# Review of nanobody mutants against Fructobacillus YitW

The target was a 102-residue Fructobacillus protein annotated as the N-6 adenine-specific DNA methylase YitW, possibly a single domain of it. Its site combined a strand offering backbone hydrogen bonds with neighboring helices and loops.

Target sequence: MANQKEMQKKITTSLSRVIDPELKIDIVNLGLINQVTVQGNRAIVDLTLTTLGCPLTKILENDIRNQLLSLSEIQEVEVVLTWEPAWNRGRLSPYARIALGL

Starting nanobody, 119 residues: EVQLVESGGGLVQPGGSLRLSCAASGFDFDLQAMSWVRQAPGKGLEWVATIIAFNGGTDYVDSVKGRFTISRDNAKKSLYLQMNSLRAEDTAVYYCAKRDSYDRKDFSRGQGTLVTVSS

Numbering is sequential along each chain and follows no antibody scheme. At the start, the binder's CDR1 and CDR2 loops bonded to the target strand from Asn34 to Val36, while CDR3 reached target Ile44 and Asp46. All structures and changes in binding were computed, not measured. Each mutant was built on and compared with the baseline, the best design up to that point.

## 1. Lys105Ser

Lys105Ser in CDR3 was predicted to be harmless but brought no gain. Neither side chain kept a lasting contact with the target, which probably explains why losing the charge mattered so little. The starting design remained the baseline.

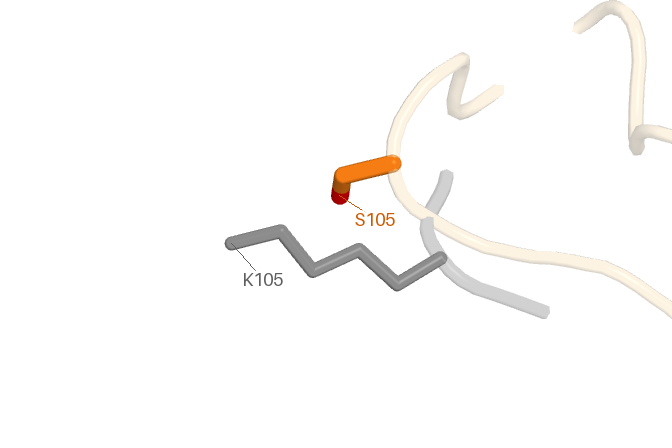
Lys105Ser is shown with the old side chain gray and the new one orange; target residues, blue in close-ups, are too distant to appear. Each close-up shows one of several predicted models, with close polar atoms joined by dashes; only those that persist from model to model count as bonds in the text.

## 2. Leu31Lys

With Leu31Lys in CDR1, the modelled interaction got much weaker. Leucine had nestled against target Gln8, Ile11 and Val38 while its backbone bonded to that of Val36. The mutant could not be placed reliably, plausibly because this partly hydrophobic recess offered nothing to offset a buried charge. Leucine was kept.

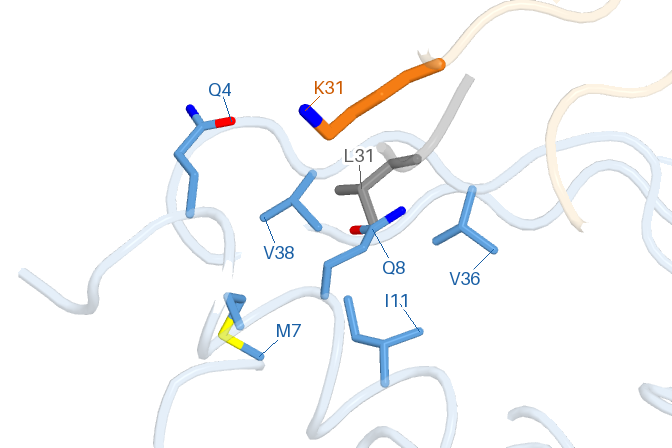
Leu31Lys is shown with target Gln4, Met7, Gln8, Ile11, Val36 and Val38.

## 3. Asp28Glu and Leu31Tyr

Pairing Asp28Glu with Leu31Tyr in CDR1 made the nanobody far less likely to bind, by the model, and both were dropped. Binder Asp28 had rested against target Gln4, but no dependable complex emerged to show the new contacts. Tyrosine may have been too bulky for leucine's recess, although a cost from the longer glutamate could not be excluded.

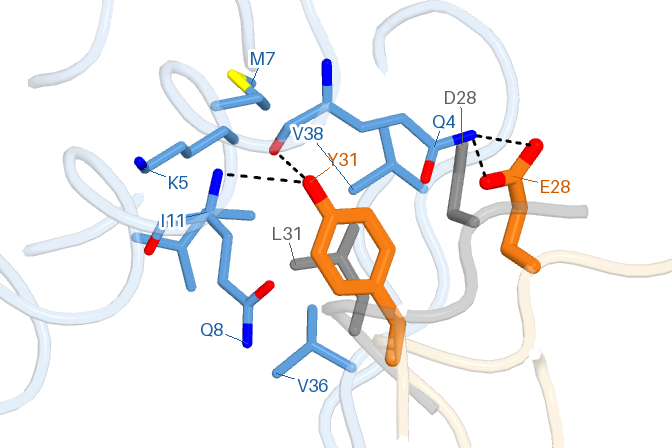
Asp28Glu and Leu31Tyr appear among target residues including Gln4, Gln8, Ile11 and Val38.

## 4. Asp59Leu

Asp59Leu in CDR2 was predicted to be very helpful and entered the baseline. Aspartate had hydrogen-bonded to target Asn88. Leucine instead lay against target Pro85 and Arg91, and the binder's framework Trp47 also came to rest on Pro85. A proline ring and the carbon stem of an arginine both offer nonpolar surface, so covering them was probably worth more than the lost bond.

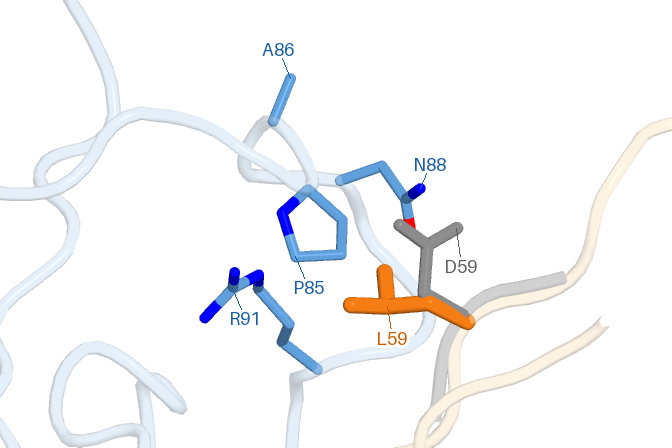
Asp59Leu is shown beside target Pro85, Ala86, Asn88 and Arg91.

## 5. Phe29Thr and Ala53Tyr

Phe29Thr in CDR1 and Ala53Tyr in CDR2 together weakened the modelled interaction greatly, and neither was retained. Both original residues had bonded through their backbones, Phe29 to target Gln4 and Ala53 to the backbone of target Asn34. The mutant's placement was uncertain. Tyrosine may have crowded the strand, or losing phenylalanine may have reshaped CDR1; the two effects were not separated.

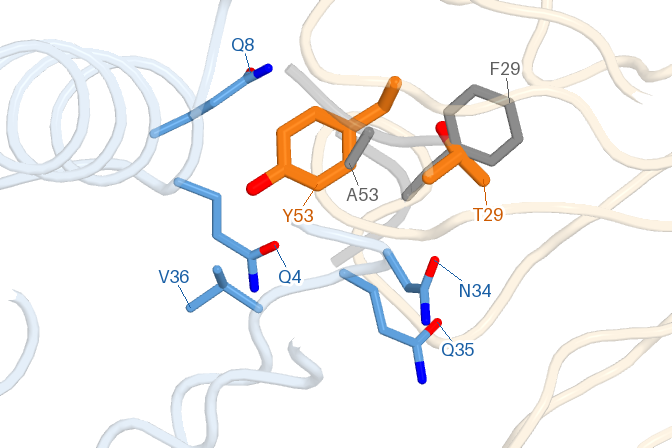
Phe29Thr and Ala53Tyr appear with target Gln4, Gln8, Asn34, Gln35 and Val36.

## 6. Asp30Phe

The CDR1 mutant Asp30Phe was more likely to bind, by the model, and became the baseline. Aspartate had touched target Gln4 and Gln8, with a backbone bond to Gln4, whereas phenylalanine leaned only on Gln8. Binder Asp28 gained a hydrogen bond to target Gln8 and binder Phe54 reached target Leu15, though binder Ala33 lost its packing against target Gln35. The benefit may have come from a better seating along the target helix as much as from the ring itself.

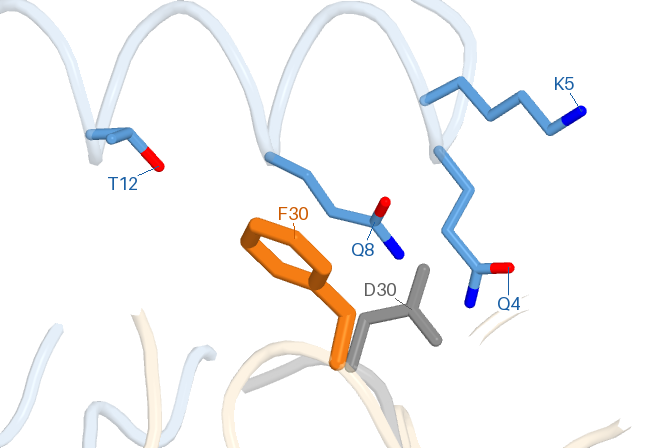
Asp30Phe is shown near target Gln4, Lys5, Gln8 and Thr12.

## 7. Gly57Thr

Gly57Thr in CDR2 was predicted to be very harmful, so glycine stayed. It had only grazed target Gly90 and Arg91, while threonine pressed against Arg91 and bonded to its backbone. However, binder Asn55 lost its packing against target Val28 and its bond to Asn29, and binder Thr50 took over from Trp47 at target Pro85. A branched residue probably distorted a turn that relied on glycine's small size and flexibility.

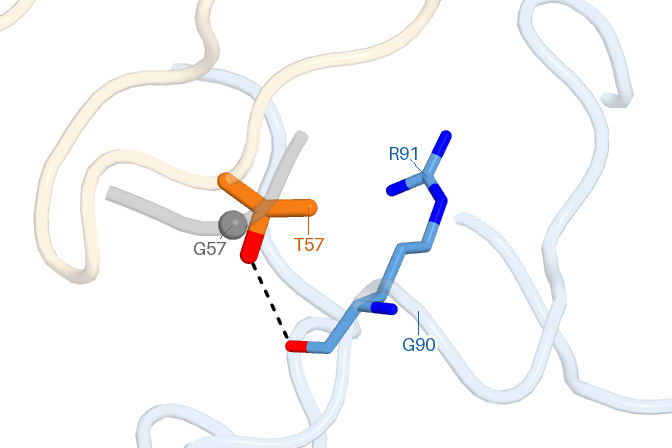
Gly57Thr is shown next to target Gly90 and Arg91.

## 8. Gly57Trp and Arg104Met

Combining Gly57Trp in CDR2 with Arg104Met in CDR3 left the modelled interaction far weaker, and the baseline stood. Binder Arg104 had held no stable target contact, and the mutant yielded no trustworthy arrangement. Given the threonine result, a bulky tryptophan beside target Gly90 and Arg91 was the likelier cause, but it was not tested alone.

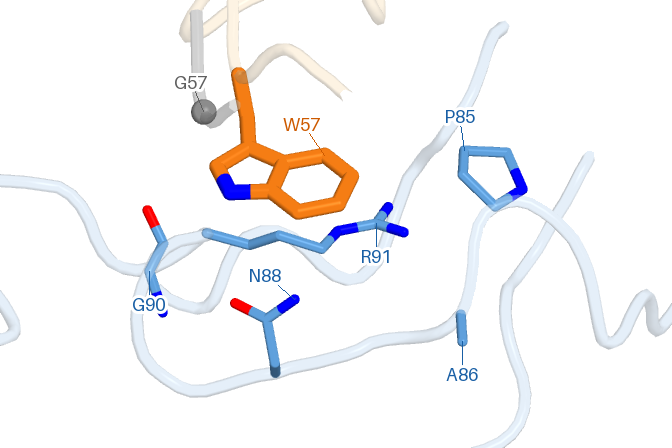
Gly57Trp is shown with target Pro85, Ala86, Asn88, Gly90 and Arg91.

## 9. Gln32Ser

Gln32Ser in CDR1 left the modelled interaction about the same and was not adopted. Glutamine had hydrogen-bonded to target Gln35, which the shorter serine scarcely reached. Binder Phe54 also lost touch with that residue. These contacts apparently contributed little, perhaps because water could satisfy the polar groups about as well.

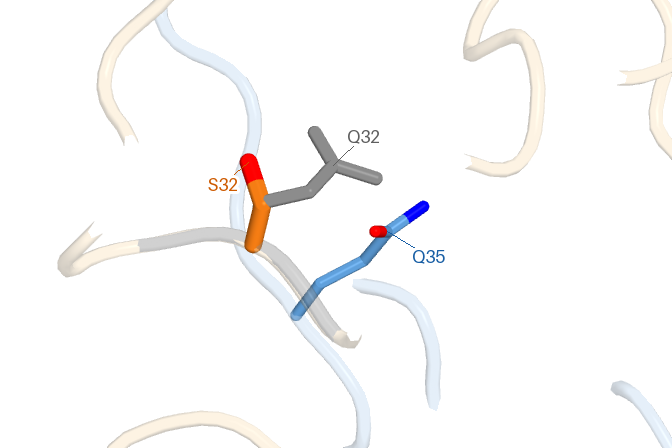
Gln32Ser is shown beside target Gln35.

## 10. Arg104Pro and Asp106Tyr

With Arg104Pro and Asp106Tyr in CDR3, the modelled interaction got stronger, and both joined the baseline. Neither original residue had engaged the target consistently, nor did the tyrosine, but proline settled against target Thr82. Binder Arg99 gained a hydrogen bond to Thr82, and both it and binder Ala33 packed against target Gln35. Proline may have steadied the loop in a useful shape, though the credit belonged to the pair.

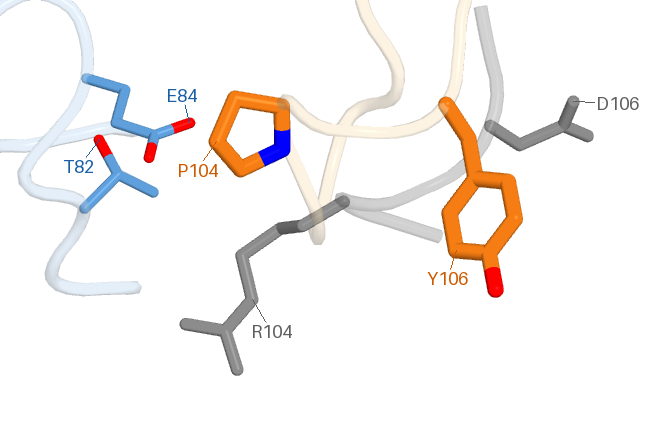
Arg104Pro and Asp106Tyr appear near target Thr82 and Glu84, with the old binder laid onto the new pose.

## 11. Ile52Tyr

By the model, Ile52Tyr in CDR2 made binding much less likely, and it was set aside. Isoleucine had fitted against target Gly31, Asn34 and Arg91; tyrosine kept the latter two but lost Gly31. Binder Asp28 also let go of target Gln8, and binder Ala33 of target Asn34. The long ring probably fitted this space poorly and shifted CDR1 as a result.

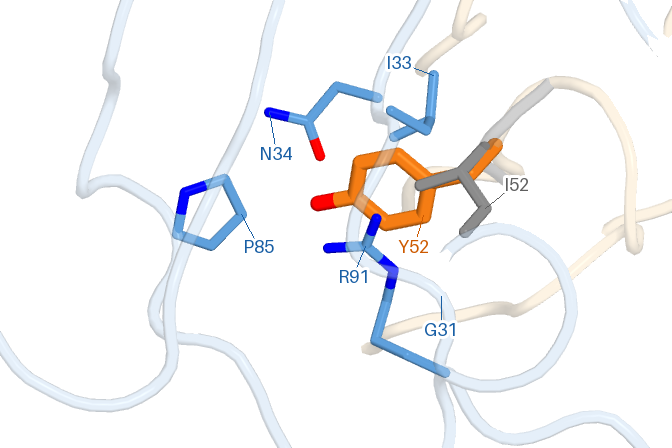
Ile52Tyr is shown among target Gly31, Ile33, Asn34, Pro85 and Arg91.

## 12. Phe30Asp

Phe30Asp, which restored the starting CDR1 residue, was predicted to be very harmful. Phenylalanine had touched only target Gln8, while aspartate touched Gln4 and Gln8 and bonded to both through its backbone. Despite further new contacts nearby, binder Asp28 lost its hold on target Gln8, and binder Ile52 lost target Arg91. As in mutant 6, the ring seemed to support a better overall fit, and it was kept.

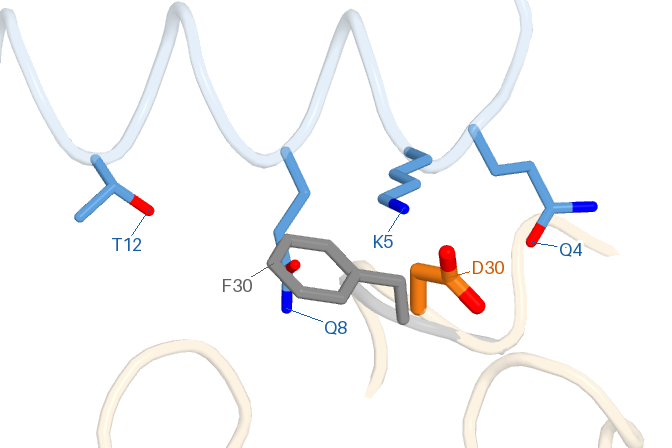
Phe30Asp appears alongside target Gln4, Lys5, Gln8 and Thr12.

## 13. Leu31Asn and Ala33His

The mutant carrying Leu31Asn and Ala33His in CDR1 was far less likely to bind, by the model, and was discarded. Leucine had contacted target Gln8 and Ile11, and alanine had sat against target Asn34 and Gln35. No reliable structure showed what replaced those contacts. Lost hydrophobic packing at position 31, crowding at position 33, or both could have been responsible.

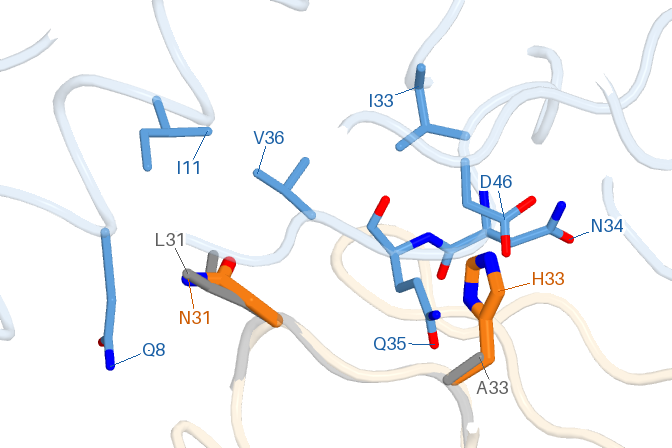
Leu31Asn and Ala33His, laid onto the earlier design's pose, appear with target residues including Gln8, Ile11, Asn34 and Gln35.

## 14. Ile52His

Ile52His in CDR2 sharply weakened the modelled interaction, and isoleucine remained. The mutant had no well-defined position on the target. A flat, polar ring was presumably a poor substitute for the branched hydrocarbon between target Gly31, Asn34 and Arg91.

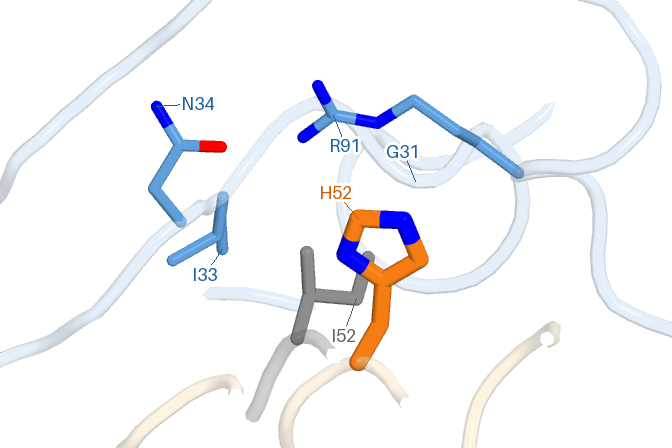
Ile52His is shown with target Gly31, Ile33, Asn34 and Arg91.

## 15. Asn55Trp

The CDR2 replacement Asn55Trp was predicted to do great harm and was not carried forward. Asparagine had hydrogen-bonded to the target backbone at Val28, Asn29 and Arg91. Tryptophan gave up those bonds and lay against target Ser93 and Pro94, while CDR3 lost some packing against target Ile44 and Val80. The added surface apparently could not replace a small amide bridging separate stretches of backbone.

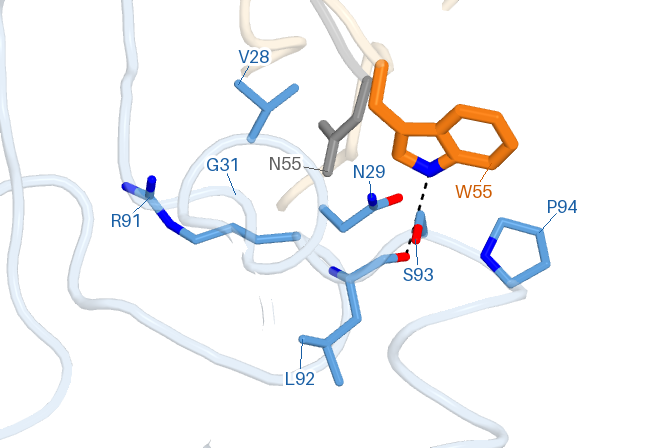
Asn55Trp appears among target residues including Val28, Asn29, Arg91, Ser93 and Pro94.

## 16. Ala33Leu

After Ala33Leu in CDR1, the modelled interaction was much weaker, so alanine stayed. Leucine preserved the packing against target Asn34 and Gln35 and the backbone bond to Gln35; only binder Arg99's contact with Gln35 disappeared. The contacts did not explain so large a drop, although strain in a tight space was possible.

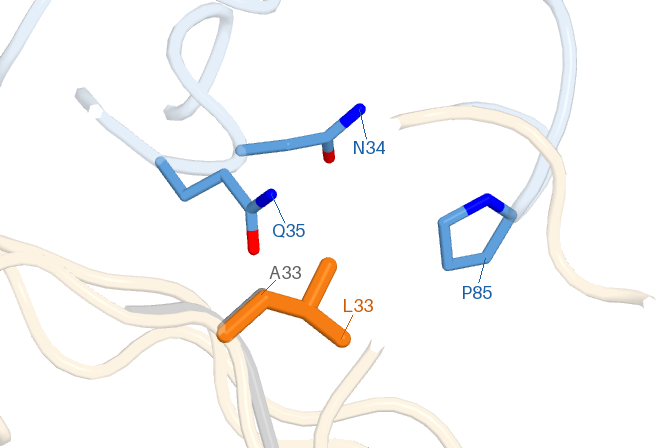
Ala33Leu is shown near target Asn34, Gln35 and Pro85.

## 17. Ile52Pro

Ile52Pro in CDR2 made the nanobody much less likely to bind, by the model, and the baseline held. No dependable complex was obtained. Proline probably lacked isoleucine's reach toward target Gly31, Asn34 and Arg91, and its constrained backbone may have disturbed the neighboring bond from binder Ala53 to the target strand.

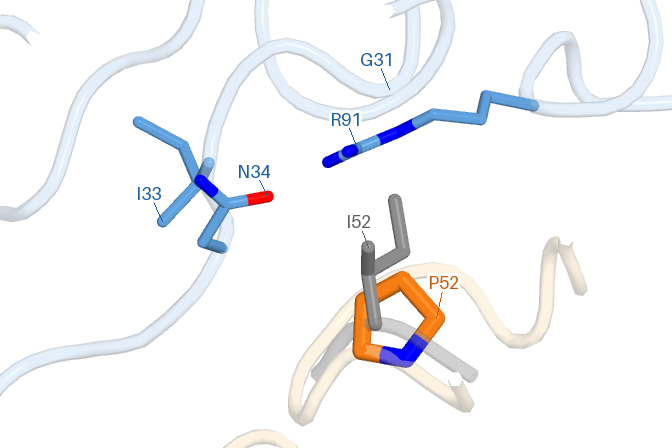
Ile52Pro appears with target Gly31, Ile33, Asn34 and Arg91.

## 18. Arg99Lys

Arg99Lys in CDR3 was predicted to be harmful, though not drastically, and arginine was retained. Lysine kept the salt bridge to target Asp46 but lost arginine's packing against Gln35 and its hydrogen bonds to Thr82 and the Glu84 backbone. Binder Asp100, Tyr102 and Pro104 also lost contacts. Charge alone seemed insufficient, since arginine's broad guanidinium group can engage several partners at once.

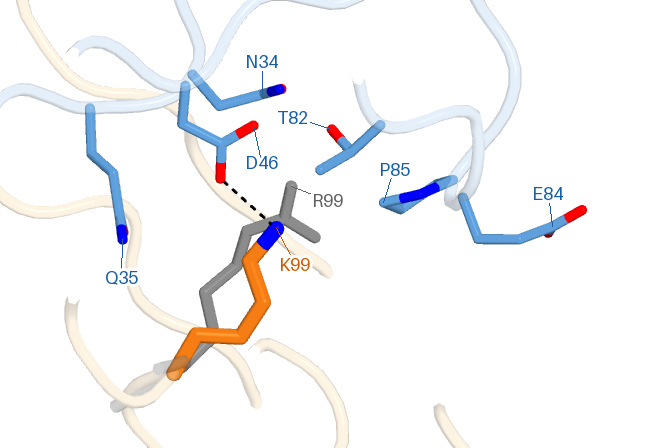
Arg99Lys is shown with target residues including Gln35, Asp46, Thr82 and Glu84.

## 19. Leu31Lys and Ile52Thr

With Leu31Lys in CDR1 and Ile52Thr in CDR2, the modelled interaction became far weaker, and neither was kept. Polar groups replaced hydrocarbon that had faced target Gln8 and Ile11 in one place and Gly31, Asn34 and Arg91 in the other, and the new contacts could not be established. Leu31Lys had already been very damaging alone, so threonine's own effect remained unknown.

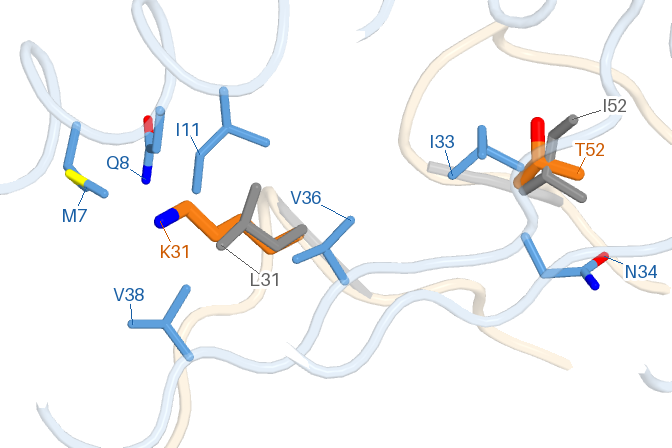
Leu31Lys and Ile52Thr, laid onto the earlier design's pose, appear with target residues including Gln8, Ile11, Asn34 and Val36.

## The final design

The best design overall was mutant 10, which carried Asp30Phe, Asp59Leu, Arg104Pro and Asp106Tyr. By the model, it was far more likely to bind than the starting nanobody, and its interface was predicted with confidence.

Final sequence: EVQLVESGGGLVQPGGSLRLSCAASGFDFFLQAMSWVRQAPGKGLEWVATIIAFNGGTLYVDSVKGRFTISRDNAKKSLYLQMNSLRAEDTAVYYCAKRDSYDPKYFSRGQGTLVTVSS

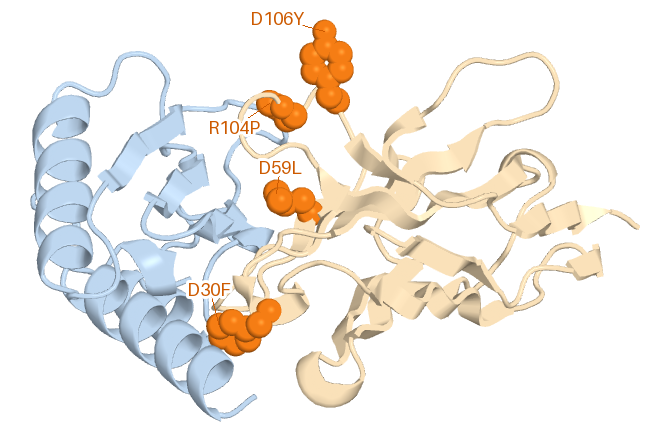
The whole final complex is shown with the target pale blue, the binder pale orange and the side chains that differ from the start as orange spheres.

## What this target wants from a binder

The predictions favored a binder whose backbone at positions 31, 33 and 53 bonded to the target strand from Asn34 to Val36, surrounded by closely fitting side chains. That meant leucine at 31, a small alanine at 33, isoleucine at 52, a hydrogen-bonding asparagine at 55 and glycine at 57. Binder Phe54 filled a hydrophobic patch around target Ile11 and Leu15, but was never varied.

Around that core, the models preferred leucine at binder position 59, against target Pro85 and Arg91, and phenylalanine at 30, against target Gln8. In CDR3 they favored arginine at 99, linking target Asp46, Thr82 and Glu84, and the binder's Pro104 and Tyr106 as a pair. Binder positions 32 and 105 tolerated serine.

The predictions argued against aspartate at binder positions 30 and 59, lysine at 31 and 99, ring-shaped side chains at 52, and added bulk at 33, 55 and 57. They did not reward new local contacts that came at the expense of the fit elsewhere.